Researcher: How does an antibody grip a surface that mixes charged side chains, exposed loop backbone and greasy patches of helix? Polar groups need partners to replace the water they lose, while hydrocarbon needs a close fit. Our target is a bacterial DUF1059 domain-containing protein.

The target sequence is: MKQNELGLKNGKWLIANCGNYPSESNCKVVLMAPDNQREDLLDAVVDHAVKCHGHANNRELRNEISKMLETMIVS

The starting antibody Fv is: VH: QVQLQQSDAELVKPGASVKISCKASGYTSPILFIHWVKQKPEQGLEWIGYILISSGSTKYNEKFKGKATLTADKSSSTAYMQLNSLTSEDSAVYFCKMDYPHYWGQGTTLTVSS VL: DIVMTQSQKFMSTSLGNRVSVTCKASQNIRYNVAWFQQKPGQSPKTLIYSASRRASGVPDRFTGSGSGTDFTLTINNVQSEDLAEYFCQQQYTDPLTFGGGTKLEIK

Co-folded model of the target and the binder:
């Protein structure tokens, strides 16, 4: 599926891809948002990590997730 | 295979210090929290604190500040807990645990004997 | 600190029965509870996290339920190997406190 078939806004996007990391559940969830919604994306990814993987809910988890976000340009 | 291997049991005198190790293997995630838990015979479990291996960042249960010091060696994925000024109240089994994936170390028995 | 109360210290049951272990939090902790099994002489083993999710390798006869303040670990079709102590732990805020434990005996 091409990016424009998803209706994604042109510009910079942030991506969290669980598929890049080993997990007990072999998680393939991908979360993404435009760059100007970084904090909304982080909230969603932290909630996923805590609820679906059982990570401790703390500021250090959020900080590490923030460093792991990937960038994609939609054009 | 994810595994947490703890150092051997310790028999020490009051006033000494001890350093317990916890080596993680088989795990490749950049996010590795190691928690430490105390269990005395016939008593419950107490959370001591955690360390994030990658940064060395720590959080302590207030009860254990000054008693426990958590450190890590990122290159070997090993966490350490040093216990200072030991008394008989510190005699317990100490466990390390990952918050994710869900694995516990085998435990390290500490006996403080006069 | 959040107090986790397991009101039953001991429970006794027979093979094949259903048993429920309860845990009550002193404040709303949403789904942020884990359940651990500790067999005599062994380290704890994670059974349930996030109130109802089974850890890898845990038989489906172990189920977790509840939210807010009241949580239950249910063991269906109890087996002889379920002889253990069961602990809840809140994972909502530091310090991460445990319940006092419930020892399950099998007659």

Modeller: Every structure and binding effect here is computed, and none is measured. Numbering runs sequentially along each chain. Antibody residues are always marked heavy or light, and unmarked residues are the target's. The baseline is the best design so far.

Researcher: Light D94, in CDR-L3, has no steady target contact. Say we make light D94E. Gain, loss, or no real change in binding?

Modeller: No real change is predicted, so the baseline stays. Glutamate keeps the charge and reaches farther, but only grazes N58, probably too lightly to matter.

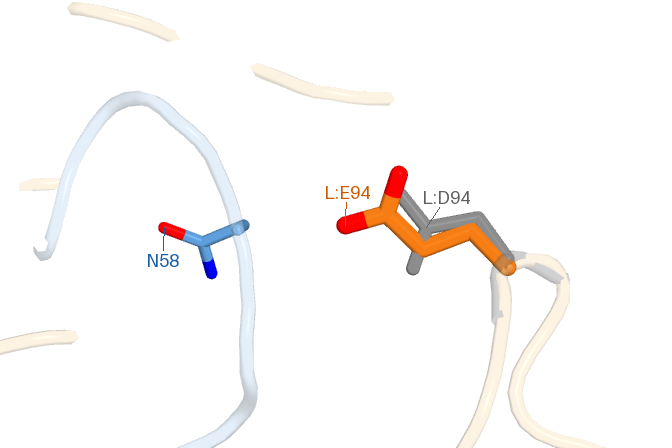
Light D94E near N58, with the old side chain gray, the new one orange and target residues blue. Dashes in these pictures mark polar contacts in a single prediction; the text goes by what most predictions agree on, which may be fewer bonds.

Researcher: Light Y31, in CDR-L1, hydrogen-bonds to D47 and rests against K51. Does light Y31K bind more strongly than the baseline?

Modeller: No, predicted binding weakens, and the edit is dropped. The design has no reliable pose, so its contacts are unknown. Lysine might seem suited to D47, but repulsion from K51 could work against it.

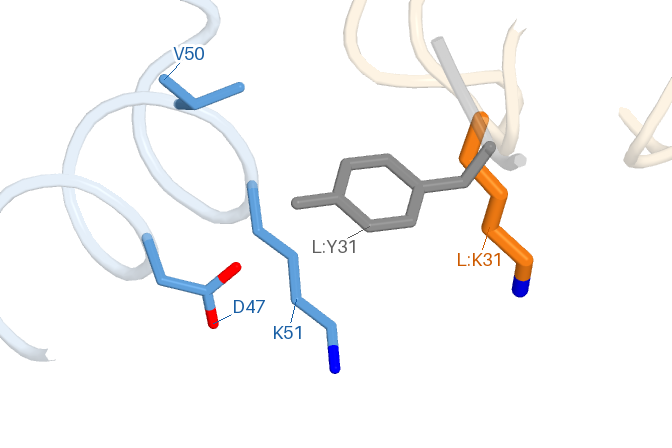
Light Y31K with target D47, V50 and K51.

Researcher: Light Q91, in CDR-L3, only brushes G54 and N57. Light Q91R: keep or toss?

Modeller: Keep; predicted binding improves, giving a new baseline. Arginine hydrogen-bonds to the G54 backbone and packs against A56, while its own backbone bonds to that of N57. Heavy D99 also gains a hydrogen bond to H55. A long hydrogen-bond donor seems well suited to reaching this loop's backbone.

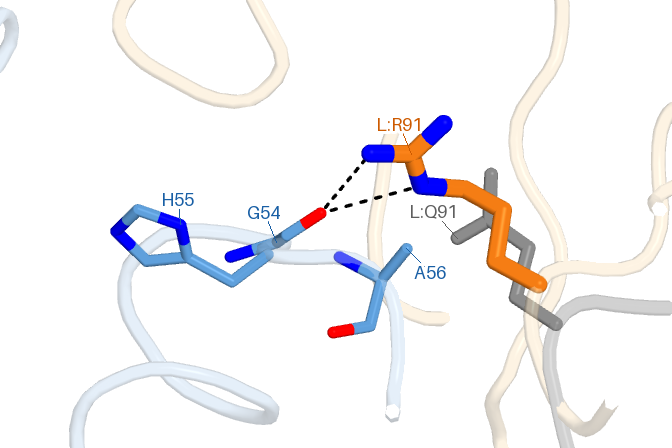
Light Q91R with target G54, H55 and A56.

Researcher: Light R91 now holds G54, A56 and N57. Any binding benefit from light R91Y?

Modeller: None. It's a predicted liability, so arginine stays. Tyrosine leans on H55 but loses all three of those contacts, and neighbouring light Y92 loses its backbone bond to N57. The stiff ring probably cannot follow arginine's path to the loop.

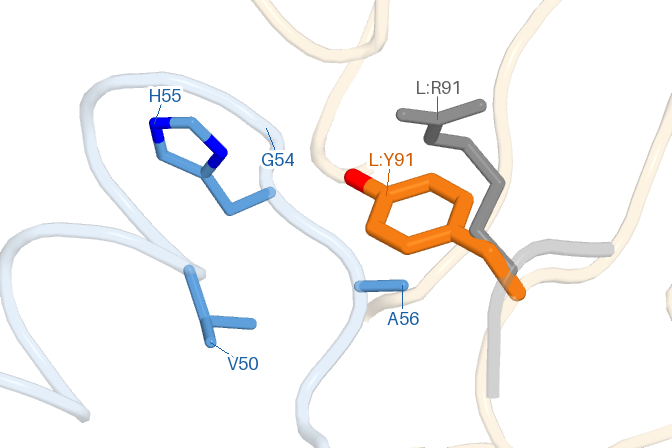
Light R91Y with target V50, G54, H55 and A56.

Researcher: Heavy Y100, in CDR-H3, packs against S23, E24, H53 and H55, and hydrogen-bonds to H53 and the E24 backbone. Suppose we make heavy Y100R. Gain, loss, or no real change?

Modeller: No real change in modelled binding, and tyrosine remains. Arginine still packs against S23, H53 and H55, but bonds instead to the backbones of C18 and P22. One set of polar contacts may simply replace another.

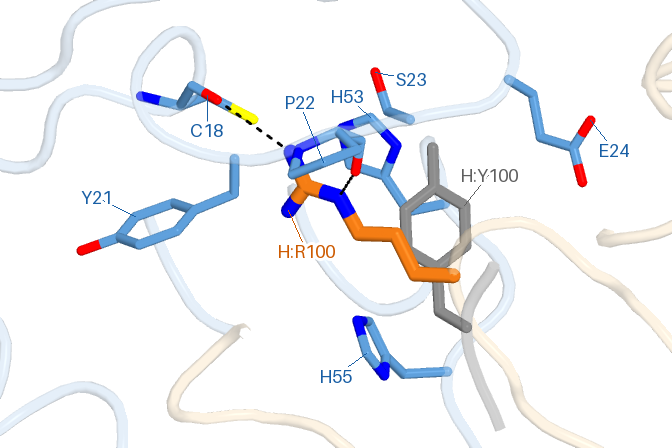
Heavy Y100R with target C18, Y21 to E24, H53 and H55.

Researcher: Light A55, in CDR-L2, is at the edge of contact with E24. Does light A55G strengthen binding?

Modeller: No; predicted binding about matches the baseline, which stands. Glycine is just as marginal against E24, so the missing methyl group apparently contributes little.

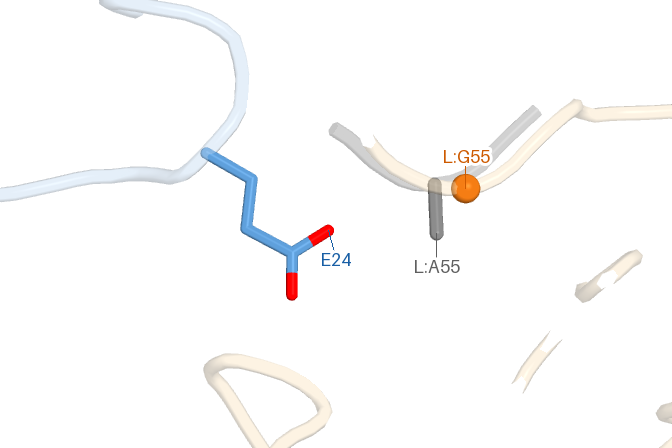
Light A55G beside target E24.

Researcher: Light Y92, in CDR-L3, hydrogen-bonds to N57 through its own backbone. Keep or toss light Y92N?

Modeller: Keep; binding is predicted to improve, and this becomes the baseline. The backbone bond persists. Elsewhere, light R30 gains a salt bridge with D47, while heavy F33 loses N58 and some contacts with E24 go. Removing the ring may let nearby loops settle differently, but the asparagine's own contacts don't explain the gain.

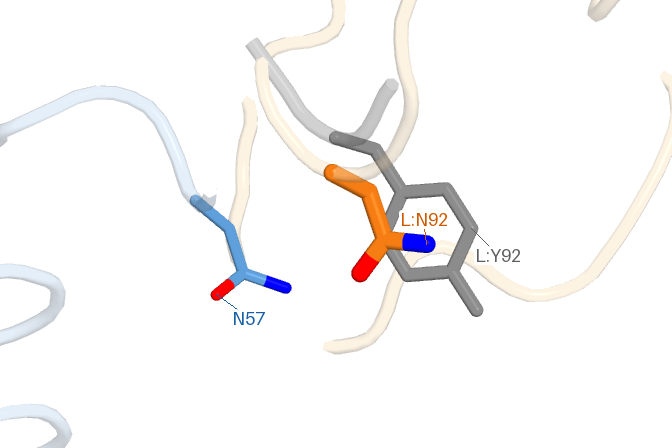
Light Y92N beside target N57.

Researcher: Heavy P101, in CDR-H3, sits against E24. Is there a binding benefit from heavy P101H?

Modeller: None; the prediction is weaker binding, so proline stays. Histidine touches both S23 and E24, but heavy Y27 loses its packing on P22, heavy I31 on H55, and heavy D99 on A56. Proline restricts the backbone, and may hold the loop in a shape that supports those contacts.

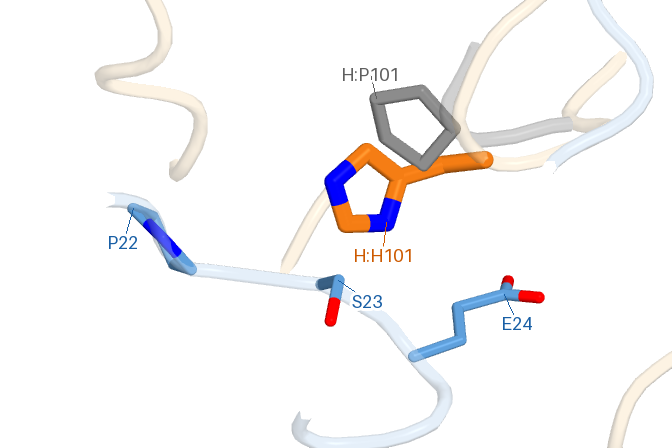
Heavy P101H with target P22, S23 and E24.

Researcher: Heavy Y100 still lies against S23, E24, H53 and H55. Say we make heavy Y100D. Gain, loss, or no real change?

Modeller: No real change is expected, and the baseline holds. Aspartate keeps both hydrogen bonds and the packing on S23, H53 and H55, though it puts a negative charge near E24 and the light R30 salt bridge disappears. Those retained contacts may be enough, even without a ring.

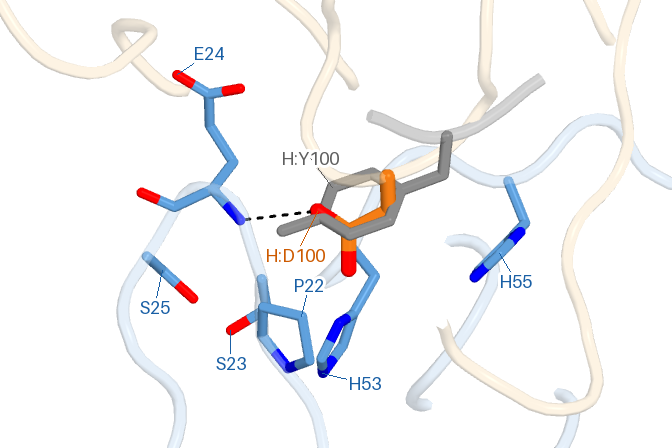
Heavy Y100D with target P22 to S25, H53 and H55.

Researcher: Light R91 bonds to the backbones of G54 and N57 and packs against A56. Does light R91L give stronger binding than the baseline?

Modeller: No, predicted binding weakens sharply, and arginine is retained. Leucine keeps only the backbone bond to N57. Its side chain cannot donate a hydrogen bond, and it misses A56. Glutamine, tyrosine and leucine all fall short, suggesting that the position needs arginine's combination of reach and donor groups, and perhaps its charge.

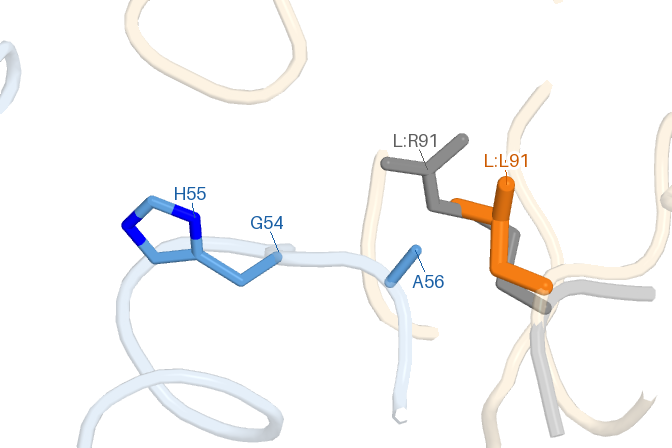
Light R91L with target G54, H55 and A56.

Researcher: Heavy H102, in CDR-H3, hydrogen-bonds to the H53 backbone, packs against G54, and bonds to E24 through its own backbone. Heavy H102Y: keep or toss?

Modeller: Toss; modelled binding worsens. Tyrosine merely rests on E24, and heavy Y100 also loses its bond to H53. Histidine's compact ring probably places a nitrogen against the target backbone at a distance that the longer tyrosine cannot match.

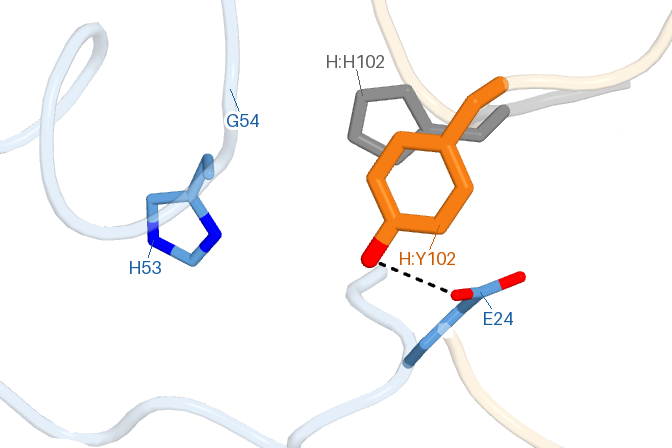
Heavy H102Y with target E24, H53 and G54.

Researcher: Light Y31 bonds to D47 and now packs against both V50 and K51. Any benefit from light Y31V?

Modeller: No predicted benefit, no harm, and tyrosine stays. Valine only skims K51, light R30 loses its salt bridge, and light Y49 loses its hold on C52. The contacts don't explain why this is tolerated. It does suggest that lysine's trouble, on an earlier baseline, involves more than losing the ring.

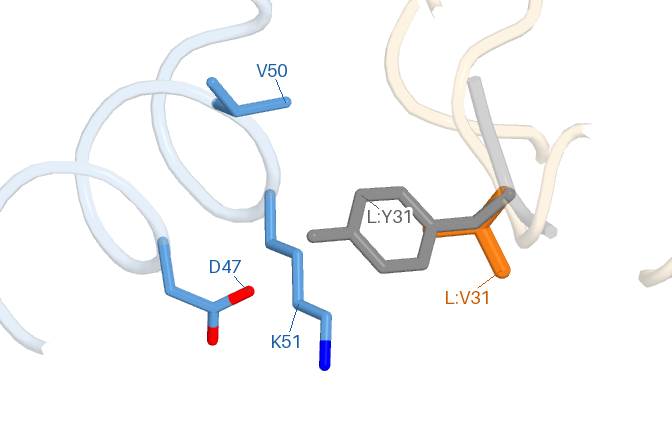
Light Y31V with target D47, V50 and K51.

Researcher: Heavy I31, in CDR-H1, packs against H55 and the helix residues L61, E64 and M68. Suppose we make heavy I31L. Gain, loss, or no real change?

Modeller: A predicted gain, and a new baseline. Leucine keeps those partners and adds I65. It branches farther from the backbone than isoleucine, which may fit this greasy helix face better. Contacts also shift in CDR-H3: heavy Y103 gains a hydrogen bond to E24, while heavy H102 loses its bond to E24 and heavy Y100 its bond to H53.

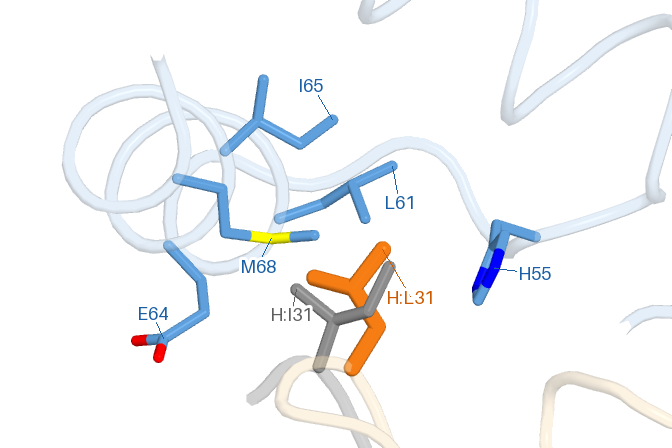
Heavy I31L with target H55, L61, E64, I65 and M68.

Researcher: Heavy S54, in CDR-H2, makes only glancing contact with E64. Does heavy S54A bring stronger binding?

Modeller: No; computed binding is about level with the baseline, so serine remains. Alanine also just brushes E64. The serine hydroxyl bonds to E64 in some designs, but that contact seems too intermittent to count for much.

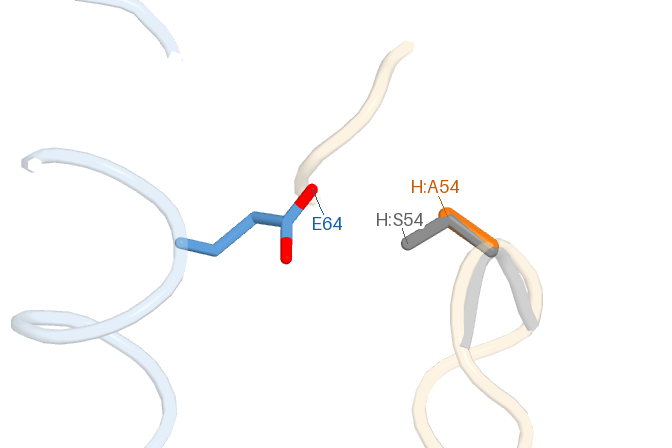
Heavy S54A beside target E64.

Researcher: On this baseline, heavy Y100 packs against S23, H53 and H55 and bonds to the E24 backbone. What about heavy Y100D here, keep or toss?

Modeller: Either, since predicted binding is essentially unaffected; the baseline keeps tyrosine. Aspartate preserves those contacts and restores the bond to H53, perhaps offset by repulsion from E24. Tyrosine, arginine and aspartate all pack against the same three residues, which may explain the tolerance.

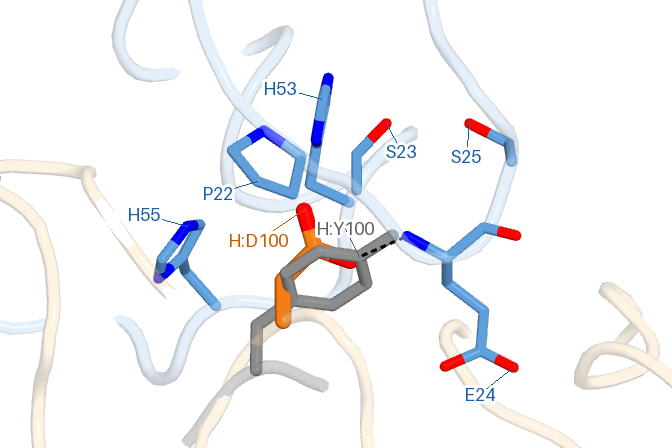
Heavy Y100D, in the heavy L31 background, with target P22 to S25, H53 and H55.

Researcher: Light N32, in CDR-L1, scarcely reaches V50. Any binding benefit from light N32V?

Modeller: Yes, a predicted benefit, and it joins the baseline. Valine packs against V50, with no other contact changes apparent. A nonpolar neighbour probably suits V50 better than an amide, which gives up water there without getting a hydrogen bond from that side chain.

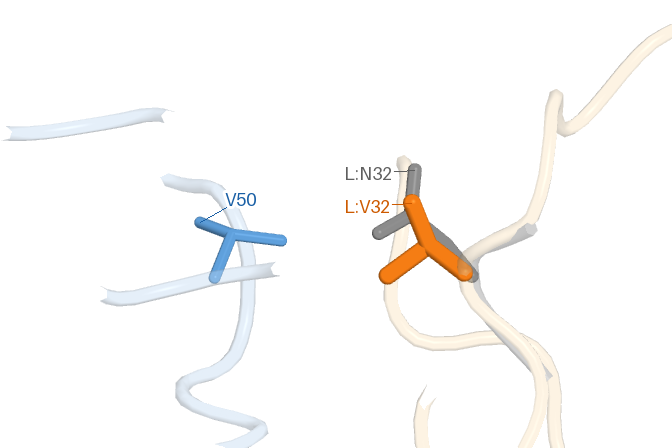
Light N32V beside target V50.

Researcher: Heavy F33, in CDR-H1, lies against E60 and L61. Say we make heavy F33L. Gain, loss, or no real change?

Modeller: A predicted loss, so phenylalanine stays. Leucine only grazes N58 and E60 and loses L61. Heavy Y27 also loses its bond to the P22 backbone. Being hydrophobic seems insufficient here, and the ring's reach and breadth are probably needed to meet the helix.

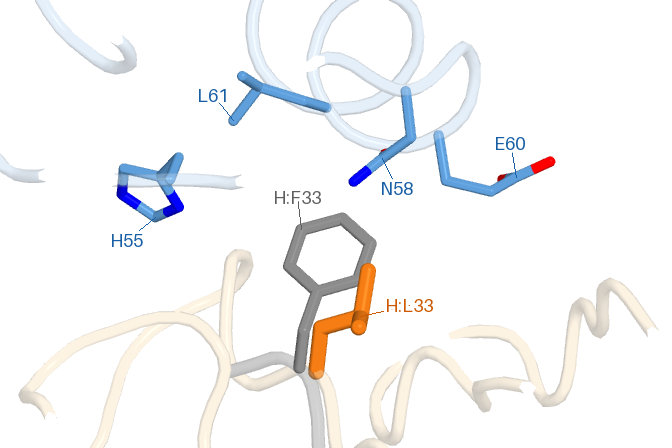
Heavy F33L with target H55, N58, E60 and L61.

Researcher: Which design comes out best overall?

Modeller: The one carrying heavy I31L with light N32V, Q91R and Y92N. It is predicted to bind far better than the start, with a confidently modelled interface.

Its sequence is: VH: QVQLQQSDAELVKPGASVKISCKASGYTSPLLFIHWVKQKPEQGLEWIGYILISSGSTKYNEKFKGKATLTADKSSSTAYMQLNSLTSEDSAVYFCKMDYPHYWGQGTTLTVSS VL: DIVMTQSQKFMSTSLGNRVSVTCKASQNIRYVVAWFQQKPGQSPKTLIYSASRRASGVPDRFTGSGSGTDFTLTINNVQSEDLAEYFCQQRNTDPLTFGGGTKLEIK

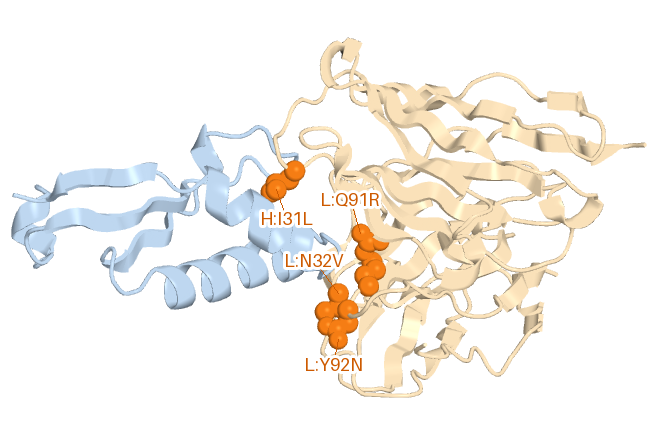
The final complex, with the target pale blue, the binder pale orange and side chains that differ from the start as orange spheres.

Researcher: So what does this target want from a binder?

Modeller: The predictions favor polar partners for the loop from H53 to N57: arginine at light 91 reaching the G54 backbone, and histidine at heavy 102 reaching the H53 backbone. Heavy D99 and light Y49, S50 and R53 add hydrogen bonds along this loop and the helix end before it, though no edit tests them.

On the helices, they favor well-fitted nonpolar side chains: leucine at heavy 31 against L61, I65 and M68, phenylalanine at heavy 33 against E60 and L61, and valine at light 32 against V50. Proline at heavy 101 and asparagine at light 92 are also preferred, possibly for their effects on loop shape. Heavy 54 and 100 and light 55 and 94 tolerate the edits tried, with no clear gain.

The predictions argue against lysine at light 31 near K51, leucine at heavy 33, histidine at heavy 101, tyrosine at heavy 102, and tyrosine or especially leucine at light 91.